# A helical minibinder on the strands and loops of a Jiella cupredoxin domain

The binder covered a patch of strands and loops on a cupredoxin domain-containing protein from Jiella. Part of this surface was acidic, and the rest offered a proline, a valine and a tyrosine for nonpolar packing. All structures and binding effects described here were computed, and none has been checked by experiment.

Target sequence: MASLSPAAFFRTALFTAACLAEFAVSPVSSAAAADVPTFEMTLKDHVFTPSEIEVPANQRFQIKLTNEDATPDEFDSHDLRVEKVVGGGQTGIIRIQPLVPGRYMFMGEYHAATARGVVTAK

Starting minibinder, 87 residues: MSREERVLRELEELRRELEKAPKSEIIRRYREFRRRHPEEVRRFGRGEYDELYRIFRAQGKSPEDAAFLAIELAVGKMIRKLRRYLA

Predicted structure:
Amino acid sequence: MASLSPAAFFRTALFTAACLAEFAVSPVSSAAAADVPTFEMTLKDHVFTPSEIEVPANQRFQIKLTNEDATPDEFDSHDLRVEKVVGGGQTGIIRIQPLVPGRYMFMGEYHAATARGVVTAK
Amino acid sequence: MSREERVLRELEELRRELEKAPKSEIIRRYREFRRRHPEEVRRFGRGEYDELYRIFRAQGKSPEDAAFLAIELAVGKMIRKLRRYLA
């Protein structure tokens, strides 16, 4: 590191940005998440909104579930093969495998009488 | 009577005691239940107690209150799962 000038810092940043581009961008992790179709969902007053979503069949997708209630609940689905607890006031990412076309029921395990919904894969 | 039916009956008894017994007794009985039935806890509870305990602790509940609240929810879930399985 013979150069201590601001230009060397800038060029070092660009040079290390080529190496750091692998770290700073983290394209494996971030790109995978960003490329996956993401469906936002809110749980409030023990009701999912929207309670029905349409997703592309035969590809991964995810649900970004924000729990606006104070108490925890669980996005629970035998059909989707997922169970995920989301604490009160928290947001969780629910990753779902490719689905064949069809209808897939889910619920809030702790408030199943009202927290219900359907994923339709087309 | 299947093993799952016996476990369901034990959980239903524990749930009835939630309203009556001291929290420390409920926590002790749930720990013993998990020790006796590790497979059924894995199948029907899936680590739910441990996750709920952490959530309640993060909300400021004491260790005893967090454990009790987590047990209440985890037992309720396991009862529902077992009833569906046995139906």

The binder's helix 4 lay across target P72, V85 and Y110, while helix 5 faced target E74, D76, E83 and E109. A script chose mutations in the binder, and each variant was built on and compared with the working design, the best so far.

## 1. L52A

Binder L52, on helix 4, packed against target P72 and Y110. As long as L52A was included, the binder was predicted to underperform the working design. The variant could not be placed confidently on the target. Alanine may have been too short to fill the space between those rings.

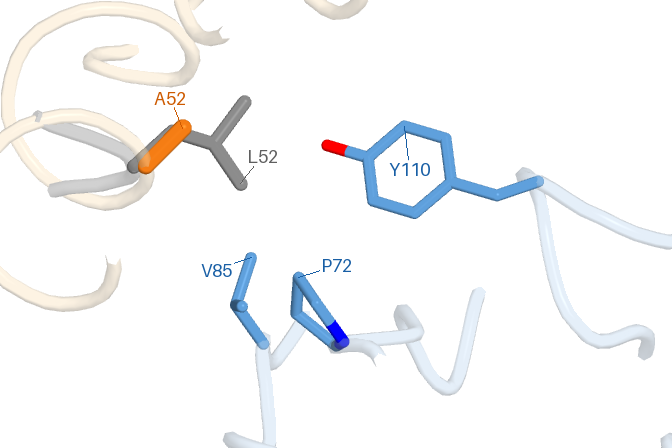
L52A laid onto the earlier pose near target P72, V85 and Y110, with the old side chain gray, the new one orange and target residues blue. Dashes in these pictures mark polar contacts in a single prediction; some don't hold up in repeat predictions, and the text doesn't count them.

## 2. E48S

Binder E48, on helix 4, packed on target V85 and hydrogen-bonded to Y110, but sat close to the like-charged E74. Once E48S was made, the predicted interaction strengthened, and this became the working design. Serine only grazed target E74 and Y110, and binder L52 lost its packing on Y110. Relief from charge repulsion probably outweighed the lost contacts.

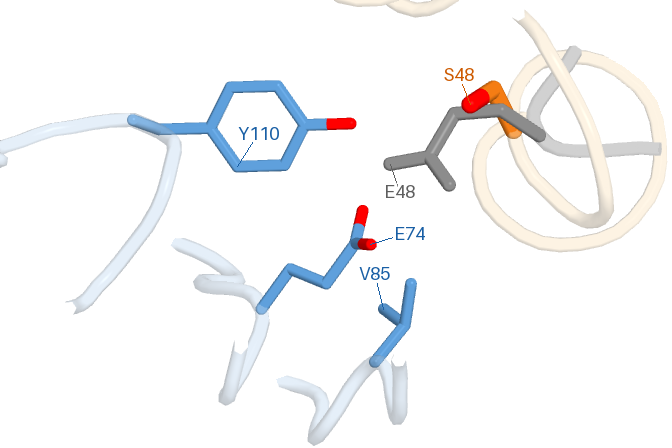
E48S with target E74, V85 and Y110.

## 3. E51P/L52I/F56L

On helix 4, binder E51 rested on target V85, and L52 and F56 on P72. Per the model, E51P/L52I/F56L probably impaired recognition of the target. Proline made no steady contact, isoleucine packed on target Y110 instead, and leucine stayed on P72. Among other shifts, binder R84 lost a salt bridge to target E109. Proline may have distorted the helix, but no mutation was isolated.

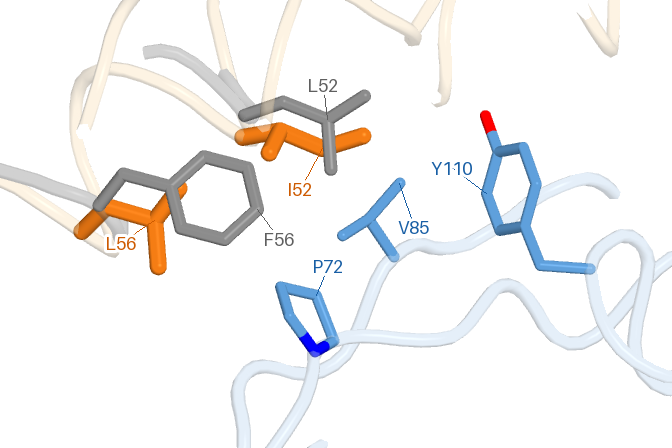
L52I and F56L with target P72, V85 and Y110.

## 4. F56Y

Binder F56 packed against the ring of target P72. Given F56Y, the variant was expected to roughly equal the working design in binding, and it was not kept. Tyrosine made the same contact, suggesting that the added hydroxyl mattered little here.

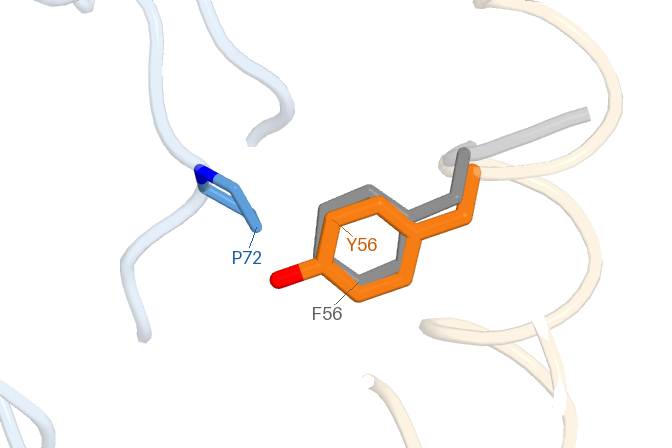
F56Y with target P72.

## 5. I55V

Binder I55, on helix 4, lay against target P72 and G87. Grafting I55V onto the working design improved its predicted grip, and the mutation was carried forward. Valine kept these contacts, and binder L52 gained packing on target V85. The smaller side chain may have let the helix settle more snugly.

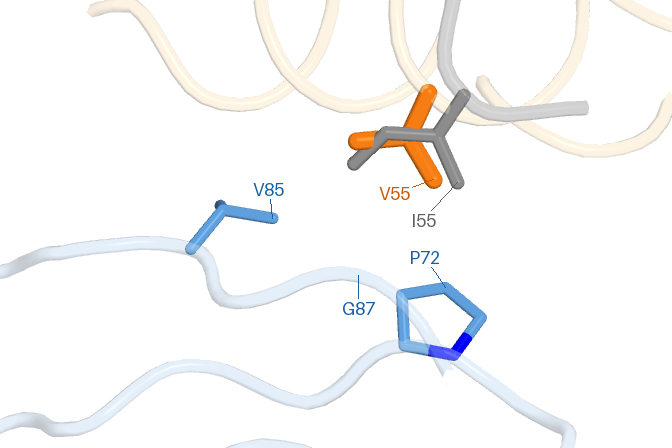
I55V with target P72, V85 and G87.

## 6. L73I

Binder L73, on helix 5, packed on target Y110. With L73I, the modeled binder held the target far less firmly. No reliable pose emerged. Isoleucine matches leucine in size but branches nearer the backbone, so the fit against the tyrosine probably depended on shape.

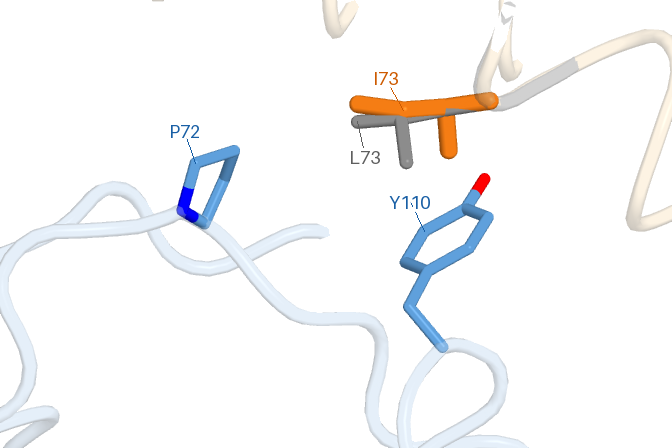
L73I laid onto the earlier pose near target P72 and Y110.

## 7. L52M

Binder L52 now touched target P72, V85 and Y110. With methionine in its place, the binder was predicted to perform far below the working design. Its placement was uncertain. A flexible, unbranched chain apparently could not reproduce leucine's fit, despite being nonpolar.

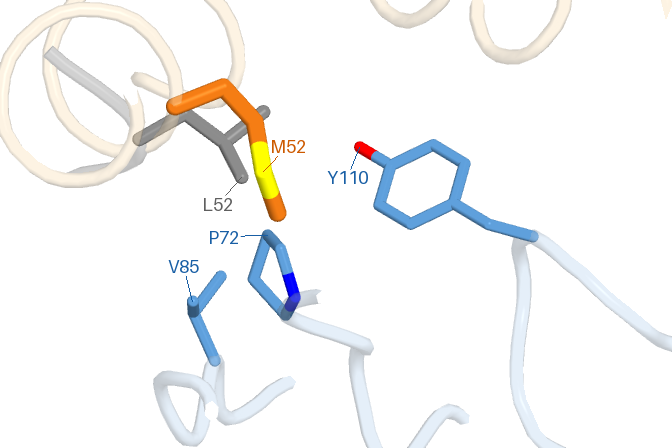
L52M with target P72, V85 and Y110.

## 8. R80Q

Binder R80, on helix 5, formed a salt bridge with target E109 and hydrogen-bonded to its backbone. Once R80Q was made, the computed interaction was severely undermined. Glutamine barely reached E109, suggesting that the site needed arginine's length and positive charge.

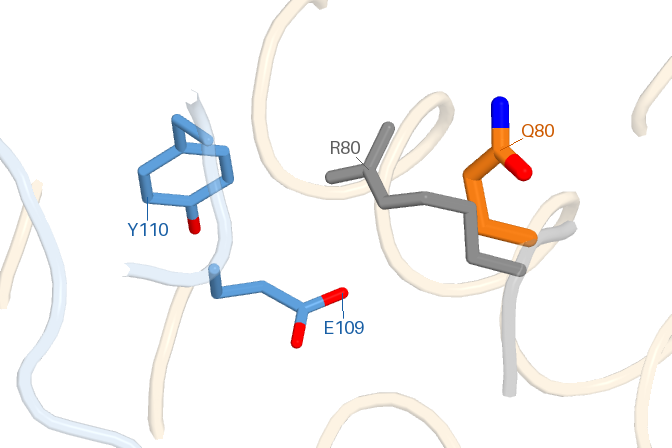
R80Q with target E109 and Y110.

## 9. F33V/S48E/V55A

Binder F33, on helix 2, had no steady target contact. S48 by now hydrogen-bonded to target E74, and V55 packed on P72 and G87. The model indicated that F33V/S48E/V55A probably weakened recognition.

V33 stayed off the interface, and A55 only brushed the target. E48 regained its hydrogen bond to target Y110 but sat near the acidic E74 and E83, and binder E51 also approached E74. Renewed repulsion would agree with variant 2, though thinner packing or a disturbed fold could have contributed.

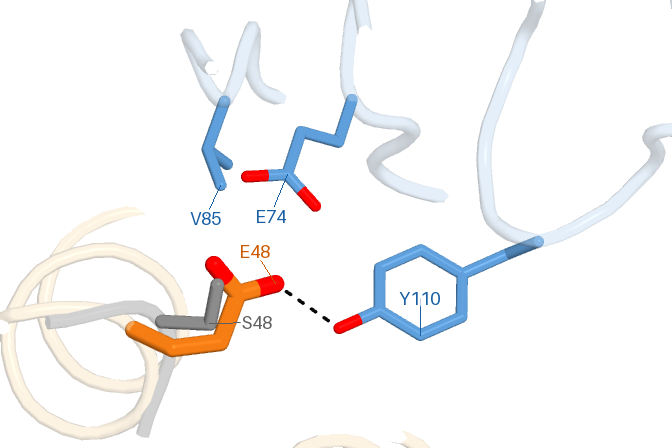
S48E with target E74, V85 and Y110.

## 10. Q59L

Binder Q59, on helix 4, lightly touched target A70 and G88. Given Q59L, the variant was expected to fall short of the working design in binding. Leucine made no steady target contact. Losing such faint contacts did not readily explain the result.

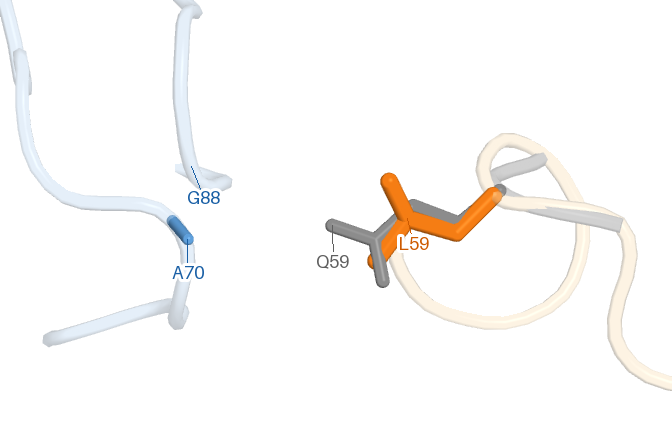
Q59L with target A70 and G88.

## 11. R80L

Binder R80 engaged the side chain and backbone of target E109. Grafting R80L onto the working design greatly loosened its predicted grip. The model found no dependable pose. Leucine's side chain offers neither charge nor hydrogen bonds, which again pointed to the importance of pairing with E109.

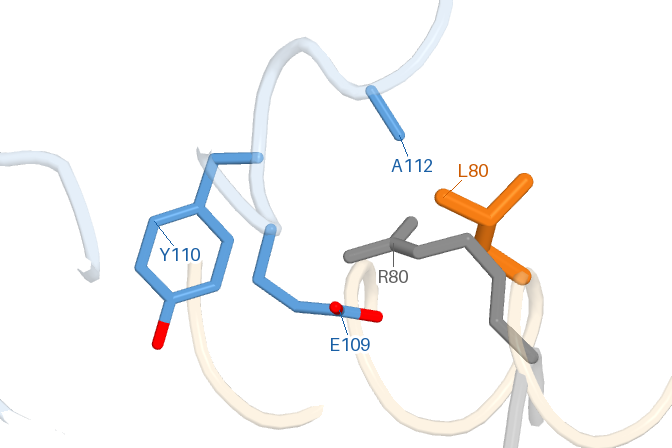
R80L with target E109, Y110 and A112.

## 12. S48G/L73F/K77T

Binder S48 hydrogen-bonded to target E74, and L73 packed on Y110. Binder K77, on helix 5, formed salt bridges with target E74 and E83 and packed on E74 and E109. With S48G/L73F/K77T, the binder was predicted to hold the target much less firmly. It had no confident placement. The lost hydroxyl, the bulkier ring and the missing charge were all plausible causes.

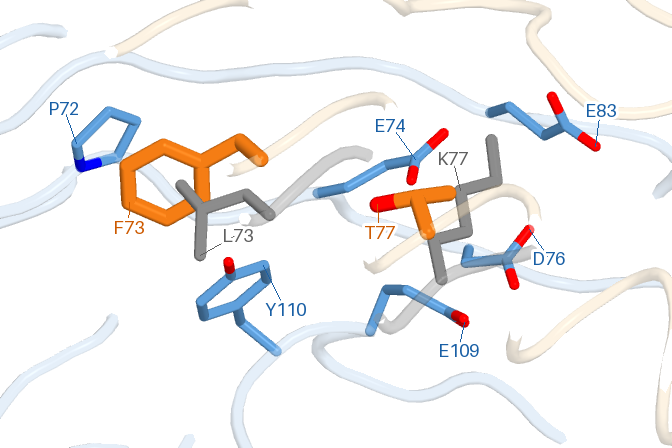
K77T and L73F with target P72, E74, D76, E83, E109 and Y110.

## 13. E51K/F56Q

Binder E51 packed on target V85, and F56 on P72. As long as E51K/F56Q was present, predicted binding trailed the working design. Lysine only grazed target E83, while glutamine still packed on P72. Binder Q59 gained a hydrogen bond to the backbone of target G88, but V55 came off G87 and K77 stopped packing on E74. Poorer packing may have been responsible, from either mutation or both.

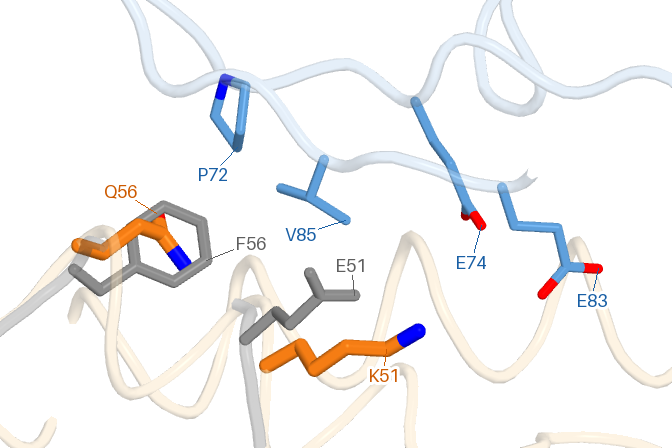
E51K and F56Q with target P72, E74, E83 and V85.

## 14. L52P/R80E

Binder L52 sat among target P72, V85 and Y110, and R80 paired with E109. Once L52P/R80E was made, the predicted interaction was much weaker. No trustworthy pose was found. Proline could have disrupted helix 4, and glutamate could have repelled target E109, but their effects were not separable.

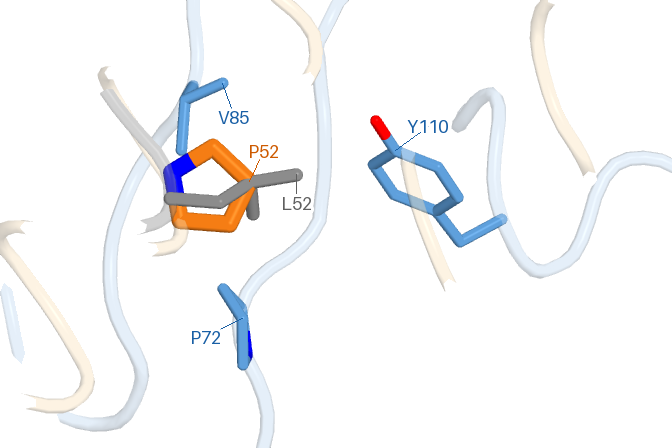
L52P laid onto the earlier pose near target P72, V85 and Y110.

## 15. E51M/L52V/L73F

Binder E51, L52 and L73 together covered target V85, P72 and Y110. Per the model, E51M/L52V/L73F probably impaired recognition severely. The binding pose was uncertain. All the replacements were nonpolar, so a mismatch in shape seemed likely, though no single mutation could be blamed.

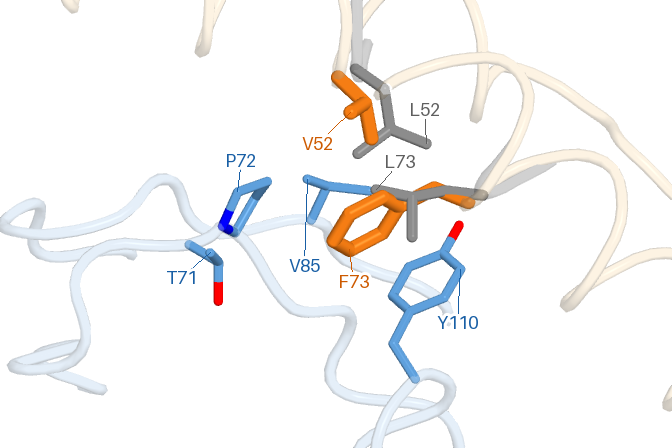
L52V and L73F with target T71, P72, V85 and Y110.

## 16. R15Q/F56Y

Binder R15, on helix 1, had no steady target contact, and F56 packed on target P72. Given R15Q/F56Y, the variant was expected to surpass the working design in binding, and it took that design's place. Q15 stayed off the interface and Y56 remained on P72, so the contacts did not explain the gain. F56Y alone had been neutral before I55V was added, leaving room for an indirect effect of R15Q or of the combination.

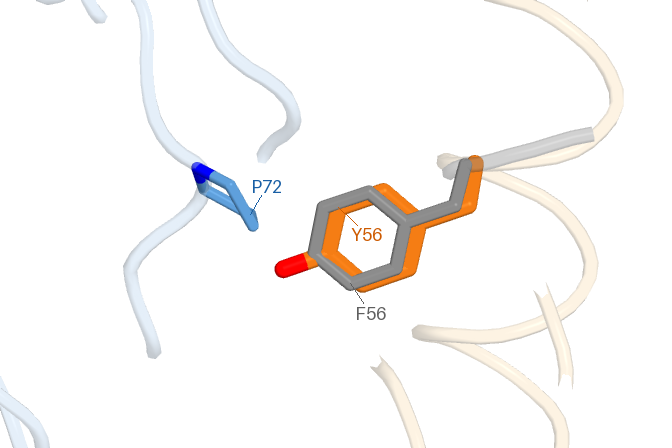
F56Y with target P72.

## 17. R46G/Q59A/A74V

Binder R46, in a loop, brushed target E83, and Q59 brushed A70 and G88. Binder A74, on helix 5, made no steady target contact. Grafting R46G/Q59A/A74V onto the working design tightened its predicted grip, and all three were kept.

G46 still grazed target E83, while A59 and V74 made no steady contact. Binder E51 gained a hydrogen bond to the backbone of target V85, and K77 lost its packing on target E74. The helices may have reseated slightly, but the credit could not be assigned to one mutation.

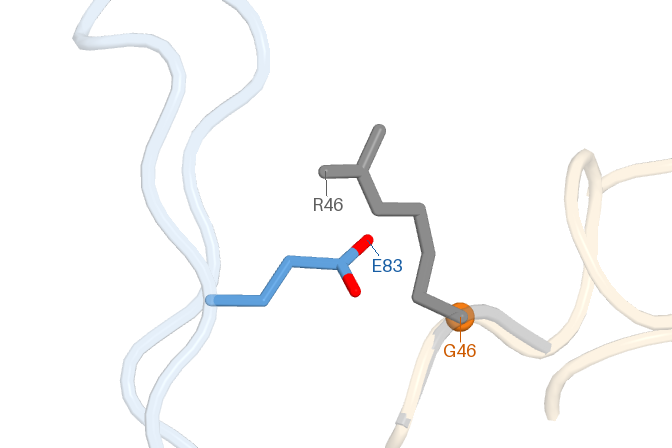
R46G with target E83.

## 18. E51Q/K77R

Binder E51 packed on target V85 and hydrogen-bonded to its backbone. K77 formed salt bridges with target E74 and E83 and packed on E109. With E51Q/K77R, the modeled binder held the target far less firmly. It could not be positioned with confidence. Glutamine may have altered the backbone bond, or arginine's broader tip may have fitted poorly among the acids.

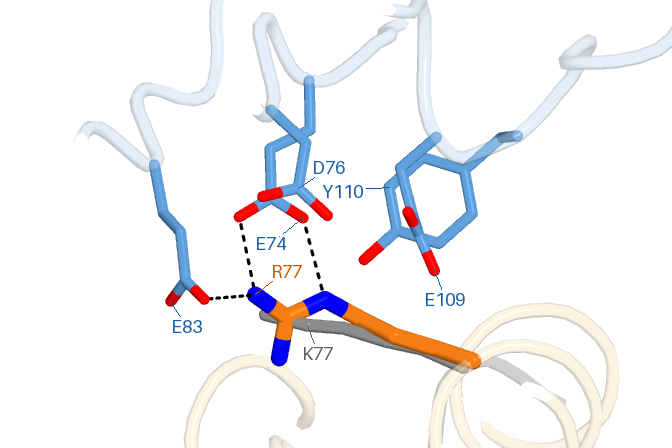
K77R with target E74, D76, E83, E109 and Y110.

## 19. G45F

Binder G45, on helix 3, barely contacted target E83. As long as G45F was included, the binder was predicted to underperform the working design by a wide margin. Phenylalanine also just grazed E83, and binder E51 lost its hydrogen bond to the backbone of target V85. The large ring may have shifted the binder's own helices.

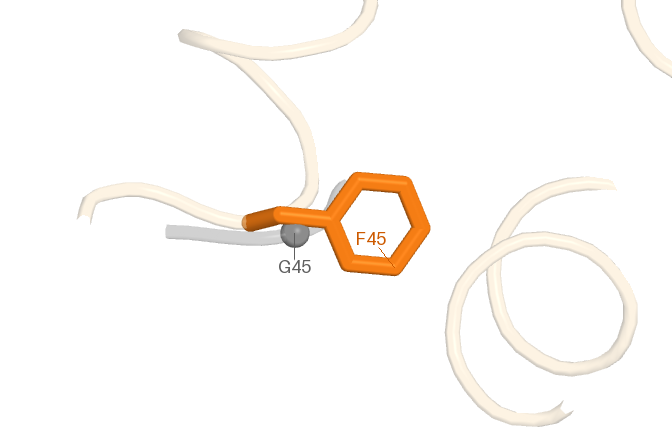
Close-up of G45F, with no target residue near enough to be drawn.

## What the predictions favor on this target

Variant 17 was the best overall, carrying R15Q/R46G/E48S/I55V/F56Y/Q59A/A74V. Its modeled interface was confident, and it was predicted to bind far better than the starting design.

Final sequence: MSREERVLRELEELQRELEKAPKSEIIRRYREFRRRHPEEVRRFGGGSYDELYRVYRAAGKSPEDAAFLAIELVVGKMIRKLRRYLA

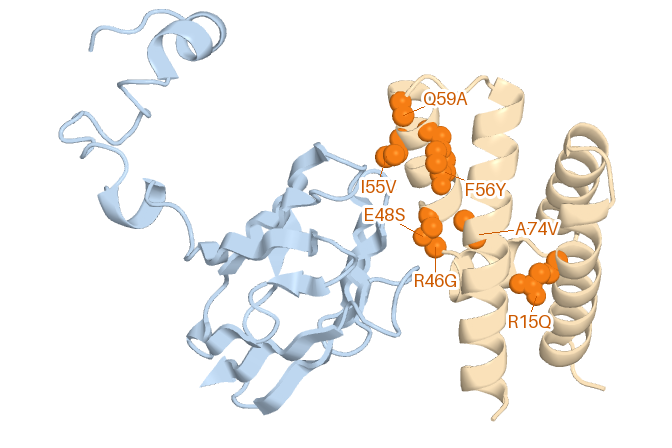
The final complex, with the target pale blue, the binder pale orange and side chains that differ from the start as orange spheres.

On the nonpolar patch, the predictions favored leucine at binder position 52, against target P72, V85 and Y110, and leucine at 73, against Y110. Even similar replacements fared poorly. Valine suited position 55 beside target G87, and either phenylalanine or tyrosine served at 56 over P72.

On the acidic side, they favored binder R80 against target E109 and K77 between E74 and E83, although K77 was only changed alongside other residues. Binder K81 paired with target D76 and E83 but was never varied. Position 48 did better with a small, neutral serine that could hydrogen-bond to target E74. Binder E51 held the backbone of target V85, and every multiple mutant that replaced it scored worse.

The predictions argued against an acid at binder position 48, loss of the positive charge at 80, reshaping either leucine, a leucine at 59 and a bulky ring at 45.